A tyrosine at the start of a helix marks the binding site on this target, an AraC family transcriptional regulator from Rhodobacterales. Beside it, another helix presents histidine and arginine next to a patch of valine, alanine and methionine. The binder is an 81-residue minibinder that covers this surface with three strands and several loops. All structures and outcomes here are computed, and none comes from an experiment.

Target sequence: MTRHDHPAATYEARIRRVTRYIVDTPDGDLSLDALADVAAMSRFHFHRVYAAMTGETVAQAVRRLRLHRAGKWLVQGVIR

Starting binder: MSAEARRRHARIERVARRHYPGITFEPPPADNTPDVMIVFARLPDGRSLAVMYKGGAIYAREEPDPDEPPTAPPRELRRLA

The two are predicted to dock like this:
Amino acid sequence: MTRHDHPAATYEARIRRVTRYIVDTPDGDLSLDALADVAAMSRFHFHRVYAAMTGETVAQAVRRLRLHRAGKWLVQGVIR
Amino acid sequence: MSAEARRRHARIERVARRHYPGITFEPPPADNTPDVMIVFARLPDGRSLAVMYKGGAIYAREEPDPDEPPTAPPRELRRLA
Repeated sequence: MTRHDHPAATYEARIRRVTRYIVDTPDGDLSLDALADVAAMSRFHFHRVYAAMTGETVAQAVRRLRLHRAGKWLVQGVIR
Repeated sequence: MSAEARRRHARIERVARRHYPGITFEPPPADNTPDVMIVFARLPDGRSLAVMYKGGAIYAREEPDPDEPPTAPPRELRRLA
């Protein structure tokens, strides 16, 4: 059974949804509020849960994932 | 909070106290589920810690500084039990 919008998602599924959103919408609203909404979590808990589950801050993850998609990654990623 | 969630919460605190003398805990987030529970905590030396029940195991990870530079390595996950 495929679950696309099920509200009972685990922390792991919510974090994966946020990561996918960042990757898929590099020019979108990536504010903490928007990402907390994507995770279906309170903004007061989201950033701490994100870091607990991943080991990095939301801000670090956004910067890292944007760098992977930017044209600088094509030069740096292919050459490095 | 269900009886299962209360048992898992109690185990988180018991295991964490064994590994980190003097640790104190915040109330658990409302979004915790029985499958994955996170309890935030503080150590006597000032560090902040997340203690997690996940997949039958208990882990600890230091919370990153809010001003963590983008090049800082991810905080390590330590299995406690």

Each candidate carries one edit to the template, meaning the best design so far. Edited positions always belong to the binder.

The first candidate carries M52->I, on the second strand, where methionine rests against target A52. Predicted binding improves, and this design becomes the template. Isoleucine keeps the same partner, while in a nearby binder loop D31 trades target M41 for a hydrogen bond to target H45, and T33 and V36 reach target A8 and T10. A compact, branched side chain may let the sheet and loop settle more snugly.

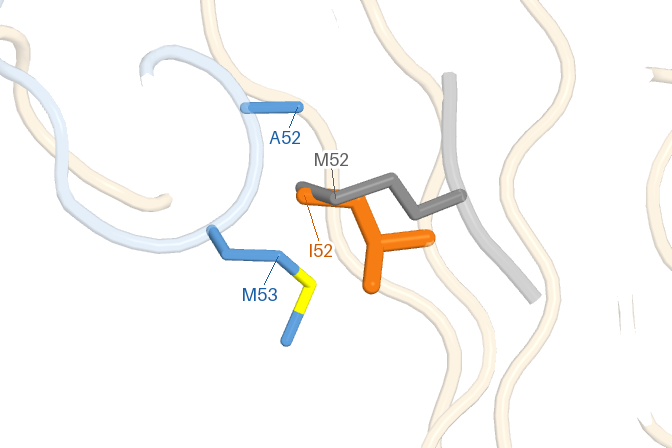
M52->I beside target A52 and M53, with the old side chain in gray, the new one in orange and target residues in blue. Dashes in these pictures mark polar contacts in a single prediction; only those that persist from model to model count as bonds in the text.

P66->L changes a loop proline that has no lasting contact with the target. The candidate is predicted to outperform the template and replaces it, so both I52 and L66 carry forward. Leucine lies against target F44 and H47. Binder R61 also picks up contact with target A52, while binder P74 leaves target G55. The gain probably comes from covering aromatic surface that proline does not reach.

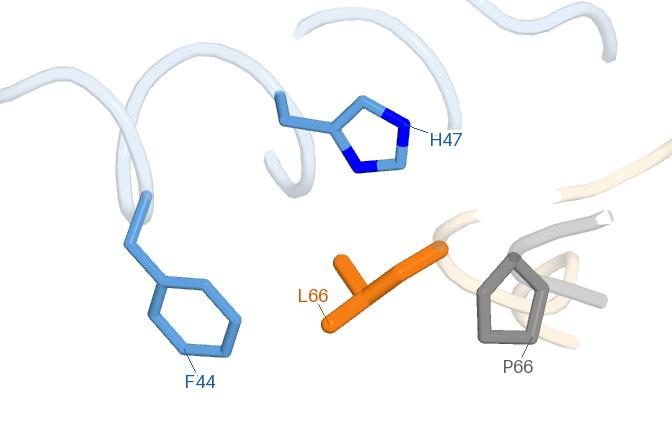
P66->L with target F44 and H47.

T71->R replaces a loop threonine that only grazes target Q60 and R63. The edit leaves a binder predicted to be about equally good, and the template stays. Arginine finds no steady partner, which suggests that this side chain lies outside the working interface.

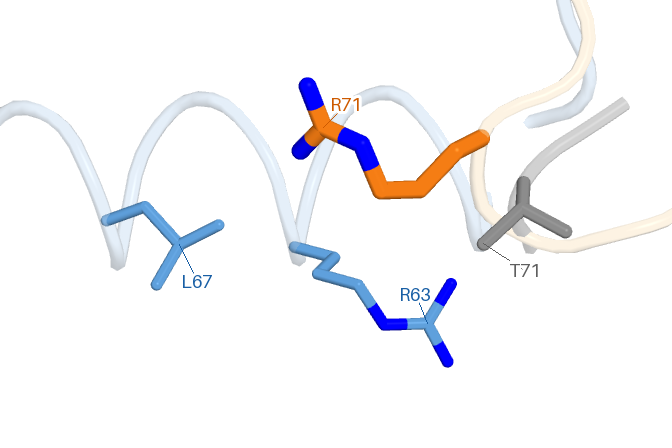
T71->R with target R63 and L67.

P29->E puts an acid in place of a loop proline that sits against target H45. The computed verdict is reduced affinity. Glutamate keeps that contact and adds a hydrogen bond to the histidine, but binder D31 loses its hydrogen bond to target Y11 and its packing against target H45. Proline's rigidity may hold D31 in place, and another negative charge so close may disturb it.

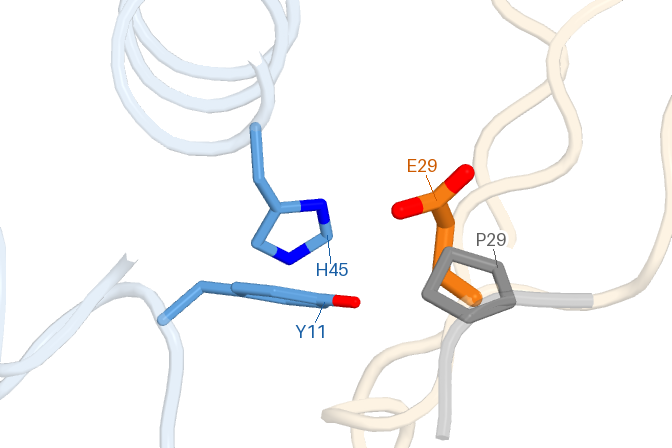
P29->E with target Y11 and H45.

R61->I alters the third strand, where arginine hydrogen-bonds to the backbone of target A52 and M53 and lies against target A52 and G55. As modeled, the edit appears to impair binding severely. No reliable bound arrangement emerges, so new contacts cannot be described. Arginine likely anchors the binder on the carbonyls exposed at the end of the target helix, to which an isoleucine side chain cannot donate hydrogen bonds.

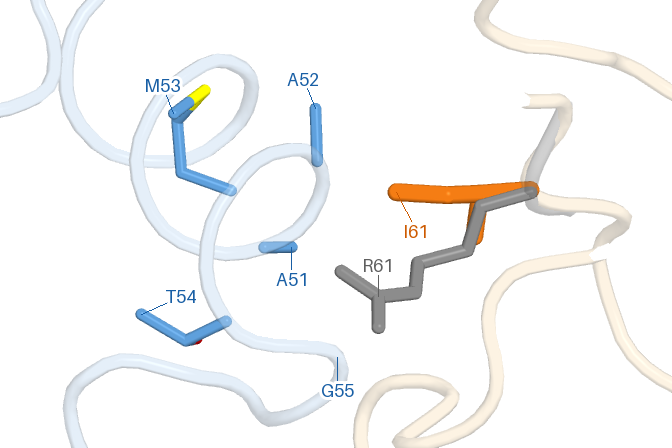
R61->I, with the variant laid onto the template's pose, near target A51, A52, M53, T54 and G55.

K54->I removes a second-strand lysine that touches target E12 and forms a salt bridge with it. Predicted binding remains comparable, and the edit is not kept. Isoleucine still touches the glutamate, without the charge pairing. That salt bridge seems to add little, as is common when water competes for both charges.

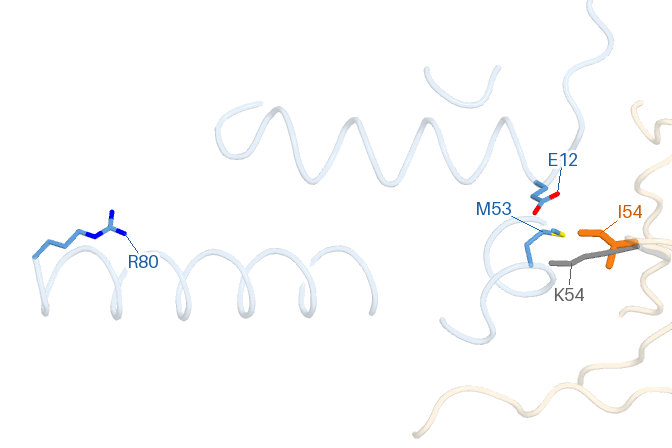
K54->I with target E12, M53 and R80.

I52->Y places an aromatic ring where the second-strand isoleucine meets target A52. This candidate is predicted to underperform the template by a wide margin. Tyrosine lies on target M53 instead, and binder R61 also loses its packing against target A52. The ring is probably too large for the space over the alanine and unsettles the neighboring arginine.

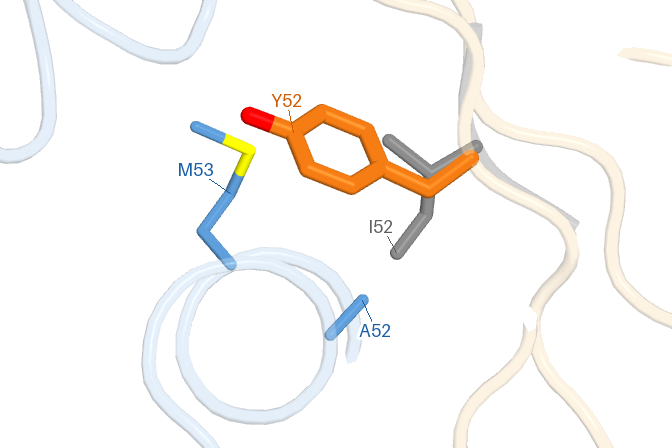
I52->Y with target A52 and M53.

I52->R swaps the same isoleucine, on target A52, for a long, charged side chain. The result is a weaker binder in the prediction. Arginine reaches target M53 and hydrogen-bonds to its backbone, but neither it nor binder R61 rests on target A52, and binder T33 and V36 leave target T10. Taken together, the variants here suggest that a compact hydrophobic fit matters more than reach or an added hydrogen bond.

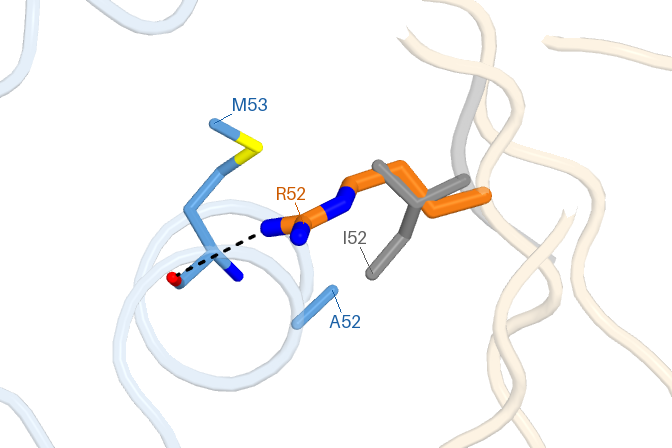
I52->R with target A52 and M53.

F40->M changes a first-strand phenylalanine that lies across target R48 and V49. The prediction classes the edit as affinity-reducing. Methionine holds on to the arginine but loses the valine. A broad, rigid ring presumably spans this stretch of helix better than a thin, flexible chain.

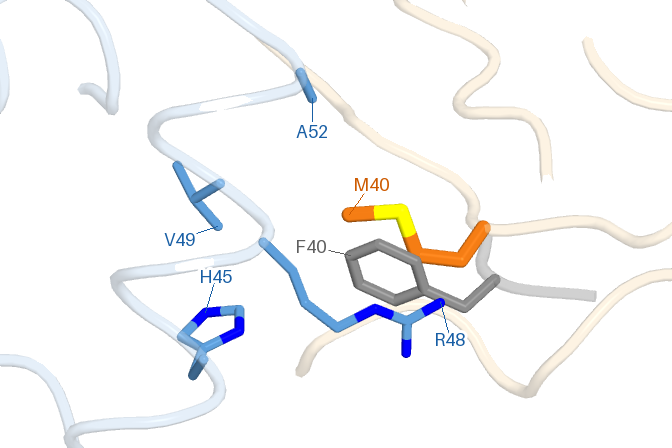
F40->M with target H45, R48, V49 and A52.

I38->Y, also on the first strand, replaces an isoleucine nestled among target Y11, V49 and M53. In the model, this appears to weaken binding greatly. Tyrosine exchanges target M53 for A52, binder D31 loses its salt bridge to target R14, and binder T33 and V36 come off target T10. The extra bulk likely overfills this hydrophobic patch and displaces the adjoining loop.

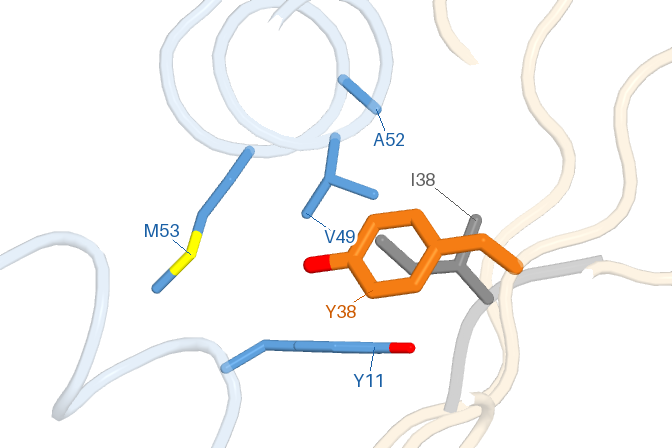
I38->Y with target Y11, V49, A52 and M53.

D31->Y replaces a loop aspartate that lies against target Y11 and H45, hydrogen-bonds to both and pairs with target R14. Predicted binding deteriorates sharply. Tyrosine retains only the packing against target Y11. Binder N32 loses its hydrogen bonds to that residue too, and binder P29 leaves target H45. The small acid seems to organize a polar network, and contacts gained farther away by binder P64, E68 and P74 do not make up for its loss.

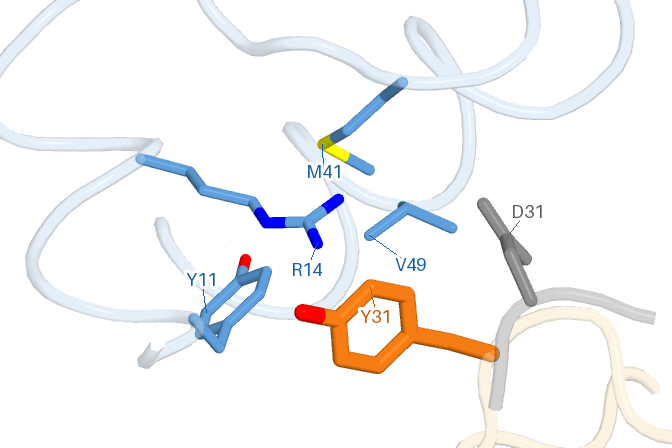
D31->Y, with the old binder laid onto the new pose, near target Y11, R14, M41 and V49.

E63->D shortens a loop glutamate that forms a salt bridge with target R48. The candidate falls behind the template in predicted binding. The salt bridge survives, but binder R61 loses its hydrogen bond to the backbone of target M53, and binder V36 leaves target T10. Keeping the charge pair with a shorter side chain may pull the binder out of its preferred seat.

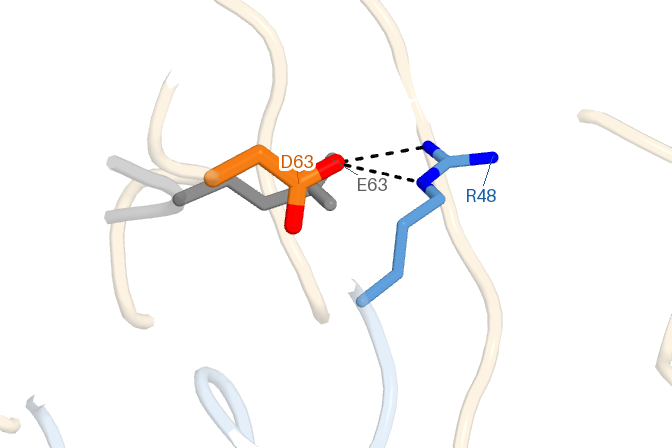
E63->D with target R48.

E26->V replaces the other loop glutamate paired with target R48. The edit leaves a binder expected to be far weaker. Valine makes no lasting target contact, binder T33 and V36 lose target T10, and binder R61 no longer rests on target A52. The target arginine probably needs this acid as well as binder E63 to balance its charge under the binder.

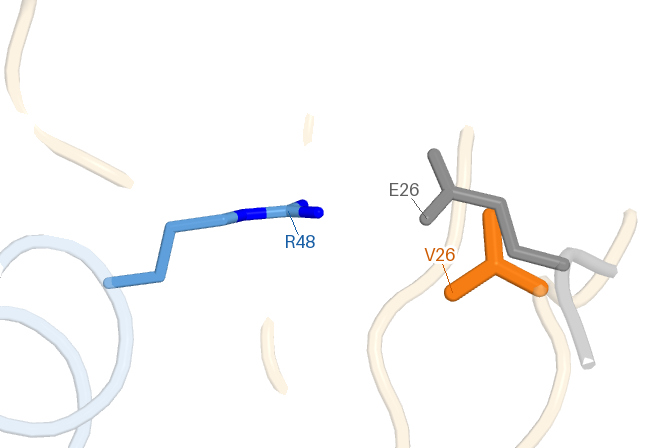
E26->V with target R48.

A50->L enlarges a second-strand alanine that faces target A52. Its computed effect is to lower affinity. Leucine touches target A51 as well as A52, and binder F40, R61 and E68 gain contacts. However, binder D31 loses its salt bridge to target R14, and binder T33 and V36 leave target T10. The larger side chain may act as a wedge that tilts the binder away from that end of the site.

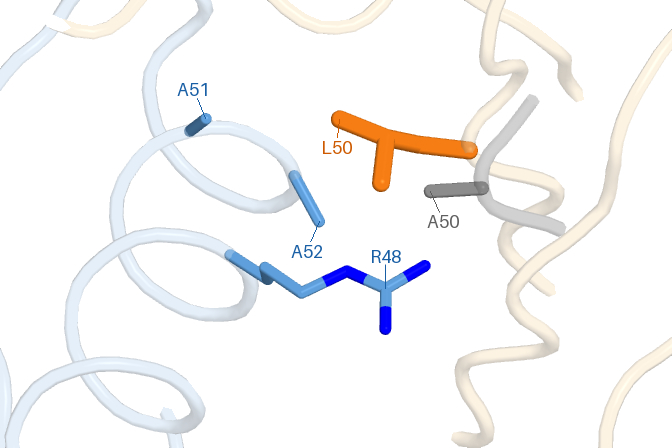
A50->L with target R48, A51 and A52.

P29->D introduces a short acid at the loop proline that rests on target H45. When modeled, it appears to impair binding heavily. Aspartate hydrogen-bonds to target Y11 and H45, while binder D31 loses its own bond to that tyrosine and binder T33 and V36 leave target T10. As with glutamate, the new acid seems to compete with D31 while giving up proline's hold on the loop shape.

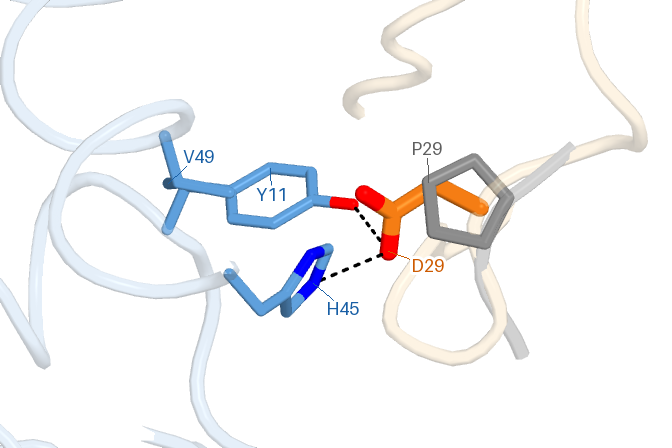
P29->D with target Y11, H45 and V49.

E63->K reverses the charge of a loop glutamate paired with target R48. Predicted binding deteriorates. Lysine finds no stable partner, and packing shifts away from target T10 and A52 toward target G55, E56 and Q60. The lost salt bridge is the likely cause, and together with the aspartate result it suggests that this position needs both the charge and the length of glutamate.

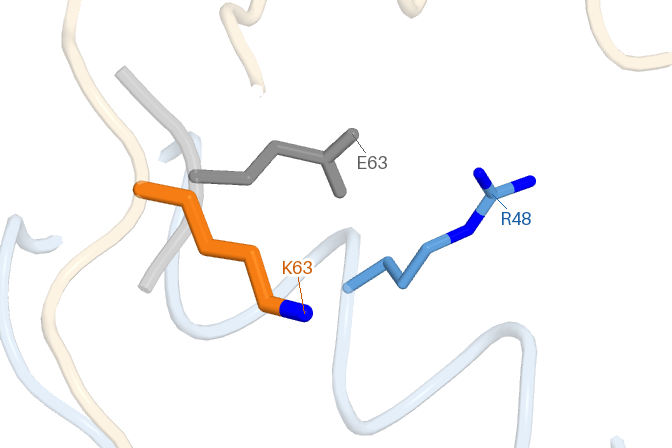
E63->K with target R48.

The best design overall carries M52->I and P66->L. It is predicted to bind far better than the starting binder, and its interface is modeled with confidence.

Final binder: MSAEARRRHARIERVARRHYPGITFEPPPADNTPDVMIVFARLPDGRSLAVIYKGGAIYAREEPDLDEPPTAPPRELRRLA

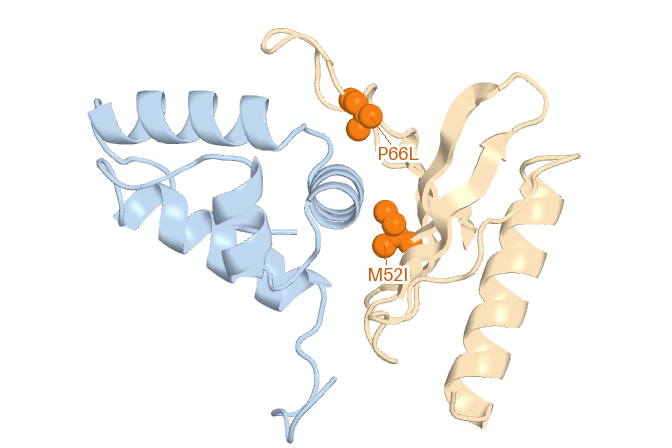
The whole final complex, with the target in pale blue, the binder in pale orange and the side chains changed by M52->I and P66->L as orange spheres.

Against this target, the predictions favor a closely fitted hydrophobic sheet face surrounded by specific polar contacts. On the sheet, that means a branched aliphatic residue at binder 38 against target Y11, V49 and M53, an aromatic ring at 40 across target R48 and V49, and alanine at 50 with isoleucine at 52 over target A52. Leucine at binder 66 extends the coverage to target F44 and H47. The favored polar anchors are binder D31 for target Y11, R14 and H45, glutamates at binder 26 and 63 for target R48, and binder R61 for the backbone at the helix end. Binder 54 and 71 tolerate the edits tried.

The predictions disfavor bulkier side chains at binder 38, 50 and 52, acids in place of binder P29, loss of the ring at 40, and removing, shortening or reversing the charged anchors. A new local contact is not expected to help when it costs established ones, particularly those around target Y11.